The target was CcmA, an integral membrane protein involved in cell shape determination, from Dethiobacter alkaliphilus.

Target sequence: MKRKKVIKEDKILTVIGKETMIAGTLKGNSPVRIDGGVEGEVHIDSDIIIGEGAVIQANVKGHNIQVAGRVVGNIEASGKLEMLTTGVVEGDVSVHTLHVADGAMLTGNCSMQRAPERKEVQKKANT

Starting nanobody, numbered sequentially along the chain: QVQLQESGGGLVQAGGSLRLSCAASGNISKPLTIGWYRQAPGKEREFVAAIFGLGATFYADSVKGRFTISRDNAKNTVYLQMNSLKPEDTAVYYCASIRDGYWGQGTQVTVSS

All structures here were computed models of target and binder, and all binding outcomes were predictions drawn from them, not measurements.

The first step was Phe58→Lys in the binder's CDR2, where the ring had rested against target Met21, Gly36, Gly37 and Val55. After this mutation, the binder showed a predicted gain in affinity over the starting design, and the variant became the current lead. Lysine kept all those contacts except Gly37 and added a hydrogen bond to the backbone of target Gly53, while binder Phe47 gained a backbone hydrogen bond to target Glu19. Lysine probably suited the site because its hydrocarbon stem could pack while its amine reached a polar partner.

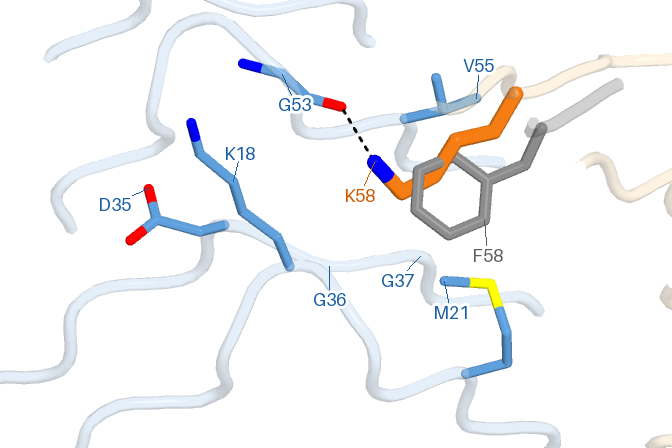
Phe58→Lys near target Met21, Gly36, Gly53 and Val55, with the old side chain gray, the new one orange and target residues blue. Throughout, dashed lines are the polar contacts of just the one model drawn; the text counts only contacts that most of the models share.

Next came Ala56→Pro + Ile98→Val. Ala56, in CDR2, had touched target Gln57 and hydrogen-bonded to it through the backbone; Ile98, in CDR3, had lain against target Met21. The predicted verdict on the pair was favorable, and both mutations were carried forward. Proline gave up Gln57 for target Val72, and valine stayed on Met21, which binder Ala50 and Phe52 now also touched as Lys58 left it. A stiffer loop or a better fit around Met21 may have helped, but the two mutations could not be credited separately.

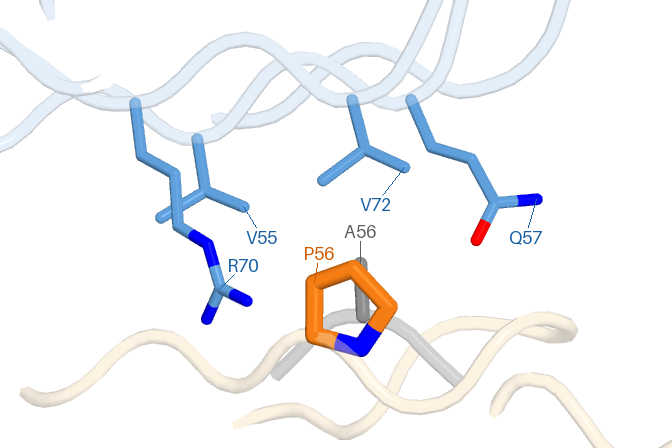
Ala56→Pro with target Val55, Gln57, Arg70 and Val72.

Gly53→Asn + Leu54→Asp changed two CDR2 residues whose backbones had hydrogen-bonded to target Glu39 and Gln57, respectively; the leucine had also packed against Gln57. According to the prediction, this variant bound far worse than the current lead. No reliable complex emerged, so there were no new contacts to read. Crowding at position 53, or an added negative charge near Glu39, could have been responsible.

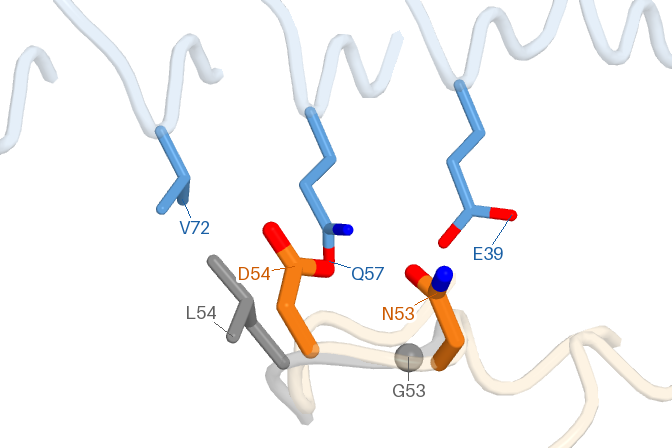
Gly53→Asn + Leu54→Asp overlaid on the earlier pose, with target Glu39, Gln57 and Val72.

The next step, Phe52→Ala, replaced a CDR2 ring that had spanned target Met21, Gly37, Glu39, Val55 and Gln57. With alanine there, the binder showed a large loss in predicted affinity and could not be placed on the target with confidence. Because this was a single mutation, it suggested that the ring was an anchor. A methyl group could hardly cover the same stretch of neighboring strands.

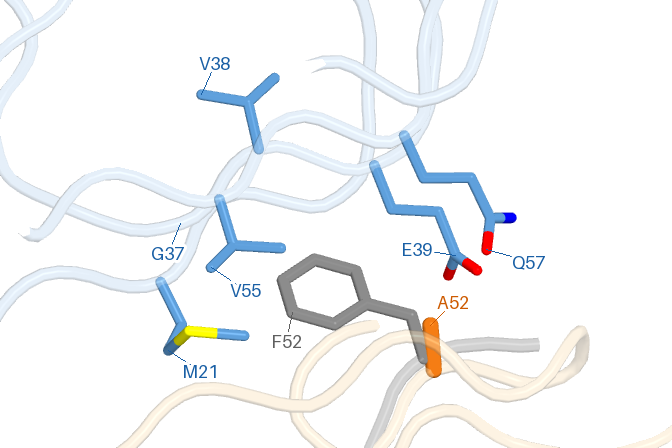
Phe52→Ala overlaid on the earlier pose, with target Met21, Gly37, Glu39, Val55 and Gln57.

In Thr33→His + Val98→Ile, the CDR1 threonine had touched and hydrogen-bonded to target Glu39, and the valine had contacted target Met21. The computed verdict was strongly unfavorable. Both replacements kept those contacts, but elsewhere binder Phe47 lost its hydrogen bond to Glu19, Ala50 left Met21, and Asp61 lost its salt bridge to target Lys18. The larger side chains may have shifted the binder enough to loosen these more distant contacts.

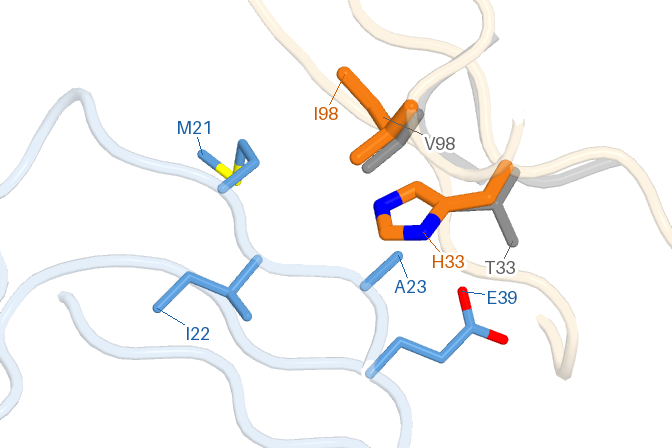
Thr33→His + Val98→Ile with target Met21, Ala23 and Glu39.

Thr33→Gln + Gly53→Thr altered two residues that had both hydrogen-bonded to target Glu39, the glycine through its backbone. The variant was predicted to bind much more weakly than the current lead. Gln33 still touched Glu39 but made no hydrogen bond, Thr53 bonded to target Gln57 instead, and binder Arg99 lost its salt bridge to Glu39. A carboxylate at an interface generally needs polar partners to replace water, and losing three at once was a likely cause.

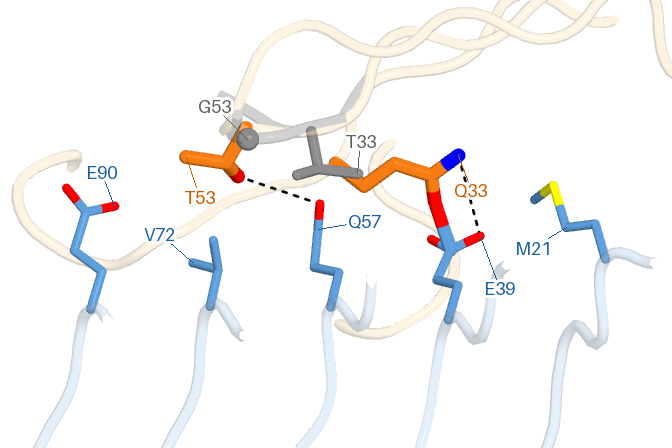
Thr33→Gln + Gly53→Thr with target Glu39 and Gln57, the earlier binder overlaid on the new pose.

Leu54→Tyr followed, at the residue that had packed against target Gln57 and bonded to it through the backbone. After this mutation, modeled affinity fell relative to the current lead. Tyrosine preserved both interactions, and binder Pro56 picked up target Arg70, but binder Gly53 lost its backbone hydrogen bond to Glu39. The rigid ring may have displaced the loop at its neighbor's expense.

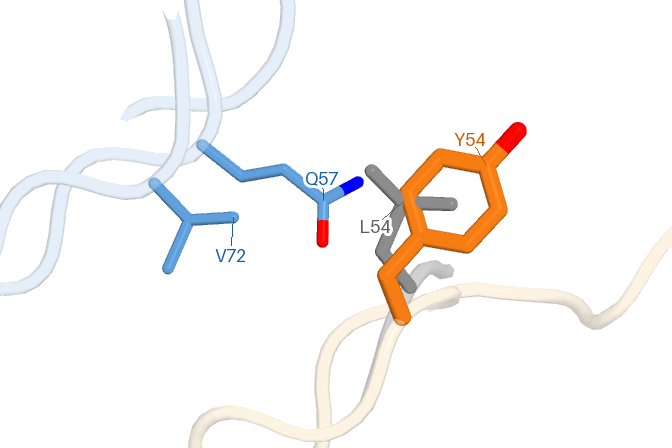
Leu54→Tyr with target Gln57 and Val72.

Ala50→Pro + Arg99→Asn involved a CDR2 alanine that had touched target Met21 and a CDR3 arginine that had contacted target Ala23 and formed a salt bridge with Glu39. Here the predicted verdict was heavily unfavorable, and modeling settled on no dependable arrangement. Proline might have distorted the strand leading to binder Phe52, and asparagine lacked arginine's reach and charge. The step could not distinguish these explanations.

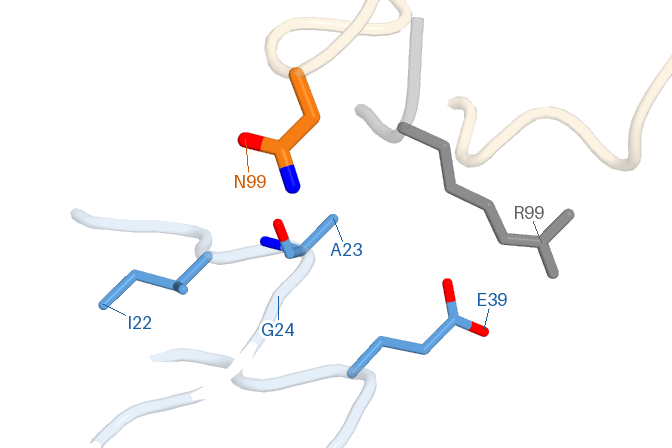
Arg99→Asn overlaid on the earlier pose, with target Ile22, Ala23, Gly24 and Glu39.

Then came Lys58→Gly + Val98→Pro. The lysine had lain along target Gly36, Gly37 and Val55 and bonded to the backbone of target Gly53, while the valine had packed against Met21. According to the prediction, the variant bound far less well than the current lead, and its position on the target was uncertain. Glycine removed the side chain that had made those contacts, and proline may have bent CDR3 away from Met21; either could have mattered.

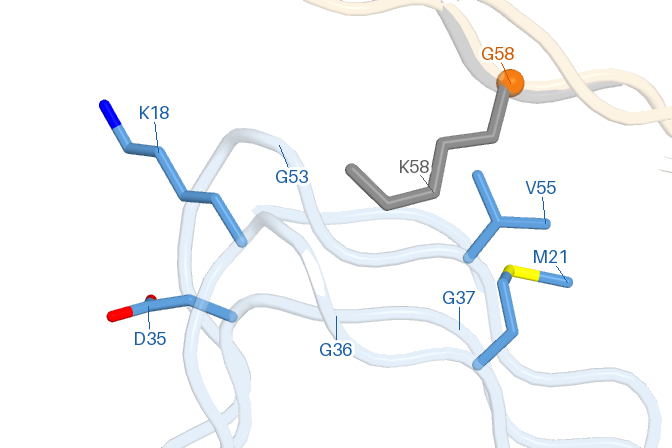
Lys58→Gly overlaid on the earlier pose, with target Gly36, Gly37, Gly53 and Val55.

In Gly53→Ser + Pro56→Leu, the glycine had offered only its backbone hydrogen bond to target Glu39, and the proline had touched only target Val72. After these mutations, the binder showed a predicted gain in affinity, and this variant became the current lead. Serine kept the backbone bond and added hydrogen bonds to Glu39 and Gln57, while leucine spread across Val55, Gln57 and Val72. Together these gains apparently outweighed some costs: binder Arg99 lost its salt bridge, Thr33 no longer packed against Glu39, and binder Glu46 came near the like-charged target Glu19.

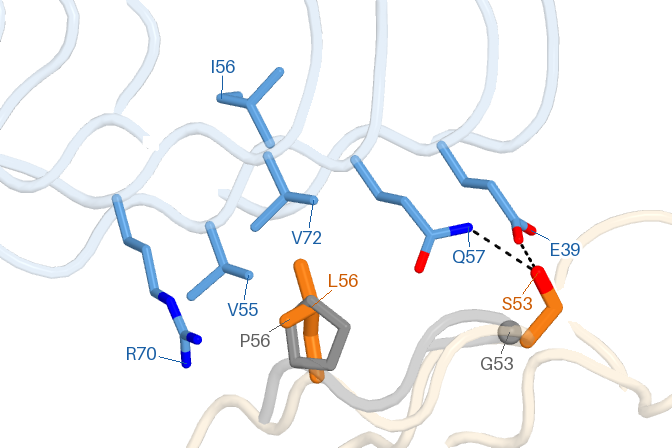
Gly53→Ser + Pro56→Leu with target Glu39, Val55, Gln57 and Val72.

Phe52→Ile put a branched aliphatic side chain in place of the ring covering target Met21, Gly37, Glu39, Val55 and Gln57. The computed verdict was sharply unfavorable. Isoleucine reached only Glu39 and Gln57, and binder Ser53 lost its backbone bond to Glu39. Hydrophobicity alone therefore seemed insufficient. A broad, flat ring probably fitted better over Gly37, since a glycine in a strand leaves room above the backbone.

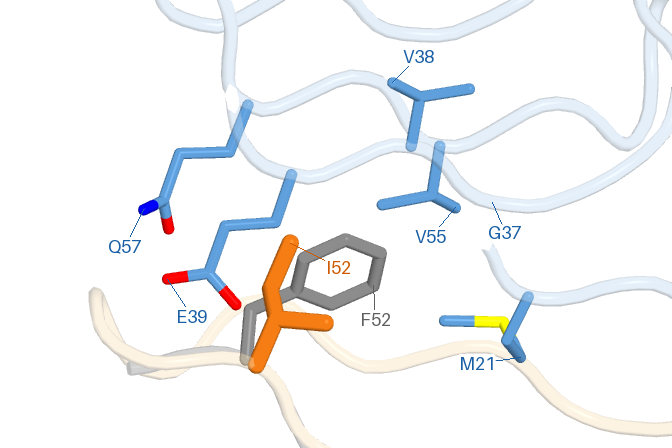
Phe52→Ile with target Met21, Gly37, Glu39, Val55 and Gln57.

Ser53→Asp + Gly55→Ser changed the serine that had bonded to target Glu39 and Gln57, along with a CDR2 glycine that had only grazed Gln57. The prediction had this variant binding worse than the current lead. Asp53 kept a hydrogen bond to Gln57 but lost those to Glu39, placing a negative charge beside it instead, and Ser55 found no consistent partner. Repulsion between the carboxylates was the simplest explanation, although an effect of Ser55 on loop shape remained possible.

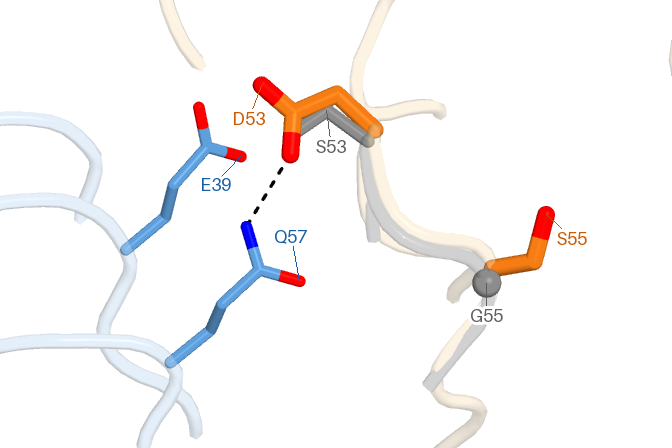
Ser53→Asp + Gly55→Ser with target Glu39 and Gln57.

The step Leu56→Thr + Thr57→Tyr replaced the leucine lying across target Val55, Gln57 and Val72, and a CDR2 threonine that had only brushed Val55. Afterward, the binder showed a large predicted loss in affinity. Thr56 hydrogen-bonded to Gln57 and touched Arg70 and Val72 but left Val55, and Tyr57 made only glancing contacts. Binder Asp61 also lost its salt bridge to Lys18. That loss and poorer coverage of the two target valines probably outweighed the new contacts.

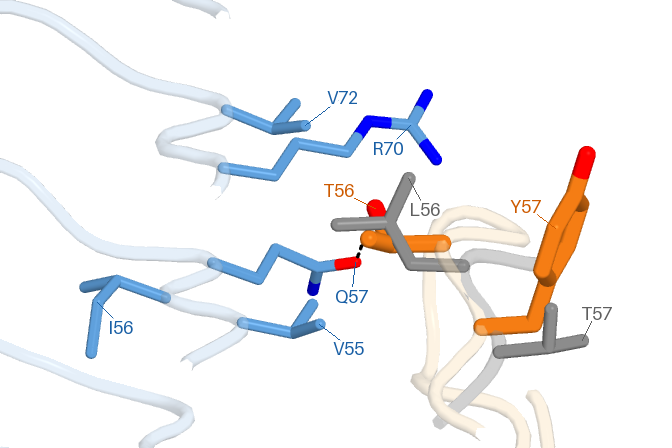
Leu56→Thr + Thr57→Tyr with target Val55, Gln57, Arg70 and Val72.

Phe52→Gln + Ser53→Gln exchanged both the ring reaching from target Met21 to Gln57 and the serine bonded to Glu39 and Gln57. The predicted verdict was very unfavorable, with no trustworthy model of the complex. Given the single mutations at position 52, losing the ring could have sufficed, so little was learned about glutamine at position 53.

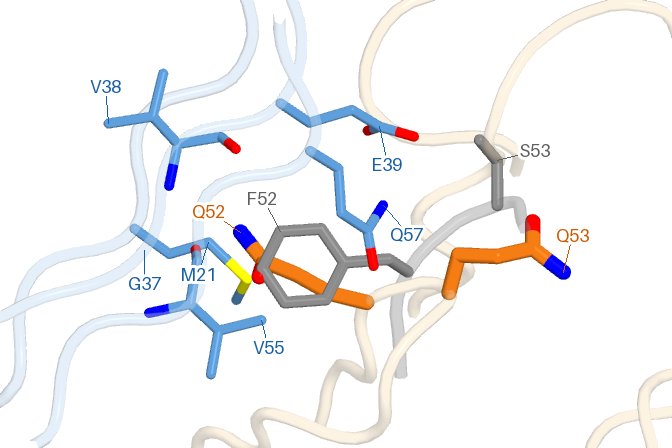
Phe52→Gln + Ser53→Gln overlaid on the earlier pose, with target Met21, Gly37, Glu39, Val55 and Gln57.

Leu54→Arg introduced a charge where leucine had packed against target Gln57 and made a backbone hydrogen bond to it. According to the prediction, the variant bound about as well as the current lead, which was retained. Arginine reproduced both interactions and added none. Its flexible stem presumably stood in for leucine, with the charged tip finding no partner.

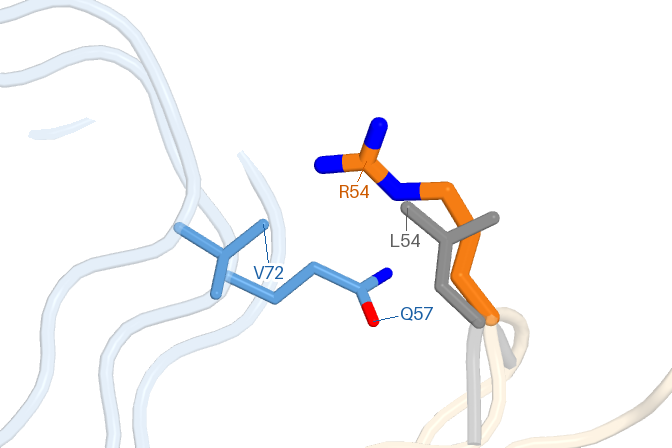
Leu54→Arg with target Gln57 and Val72.

Leu54→Val shortened the same residue, with its packing and backbone bond to target Gln57. After this mutation, the binder showed a loss in predicted affinity. Valine kept both interactions and binder Leu56 gained target Arg70, but Ser53 lost its backbone bond to Glu39, echoing the tyrosine variant. Branching next to the backbone, like a rigid ring, may have disturbed a loop shape that leucine and arginine allowed.

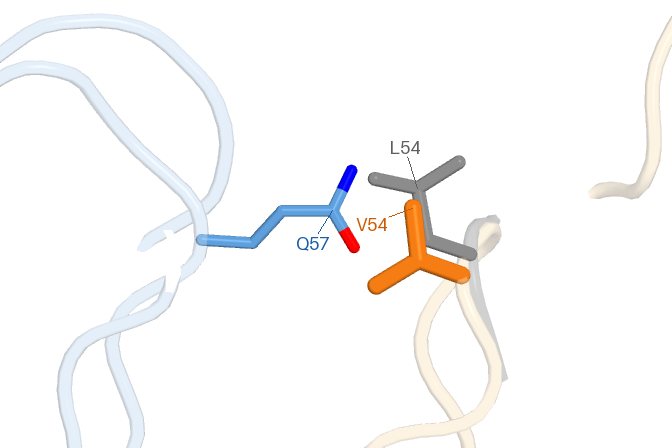
Leu54→Val with target Gln57.

The best design overall carried Gly53→Ser + Ala56→Leu + Phe58→Lys + Ile98→Val. It was predicted to bind far better than the starting nanobody, with a confidently modeled interface.

Final sequence: QVQLQESGGGLVQAGGSLRLSCAASGNISKPLTIGWYRQAPGKEREFVAAIFSLGLTKYADSVKGRFTISRDNAKNTVYLQMNSLKPEDTAVYYCASVRDGYWGQGTQVTVSS

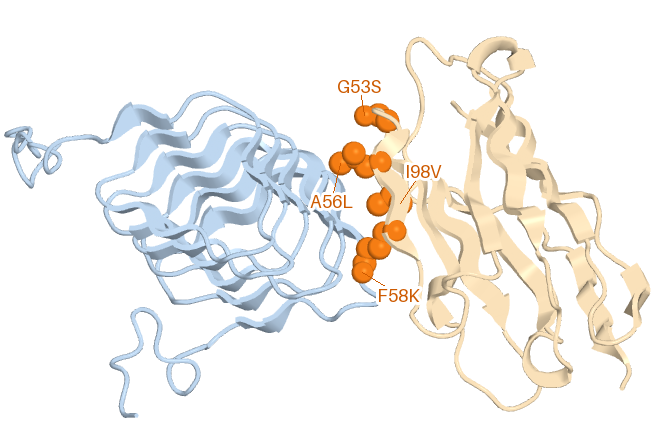
The final complex, with the target pale blue, the binder pale orange and side chains that differ from the start as orange spheres.

Taken together, the predictions favored an interface carried mainly by CDR2. The clearest preference was for phenylalanine at binder position 52, lying across target Met21, Gly37, Glu39, Val55 and Gln57. Around it, they favored a small hydrogen-bonding serine at 53 for Glu39 and Gln57, leucine or arginine at 54 against Gln57, hydrophobic leucine at 56 over Val55 and Val72, and lysine at 58 reaching the target backbone. The best model also kept binder Thr33 bonded to Glu39, Asp61 paired with Lys18, and the nonpolar Phe47, Ala50 and Val98 around Met21.

The predictions disfavored removing the ring at 52 and placing tyrosine or valine at 54. Less certainly, because the mutations came in pairs, they argued against acidic residues near target Glu39, larger side chains at binder position 33, and proline at 50 or 98.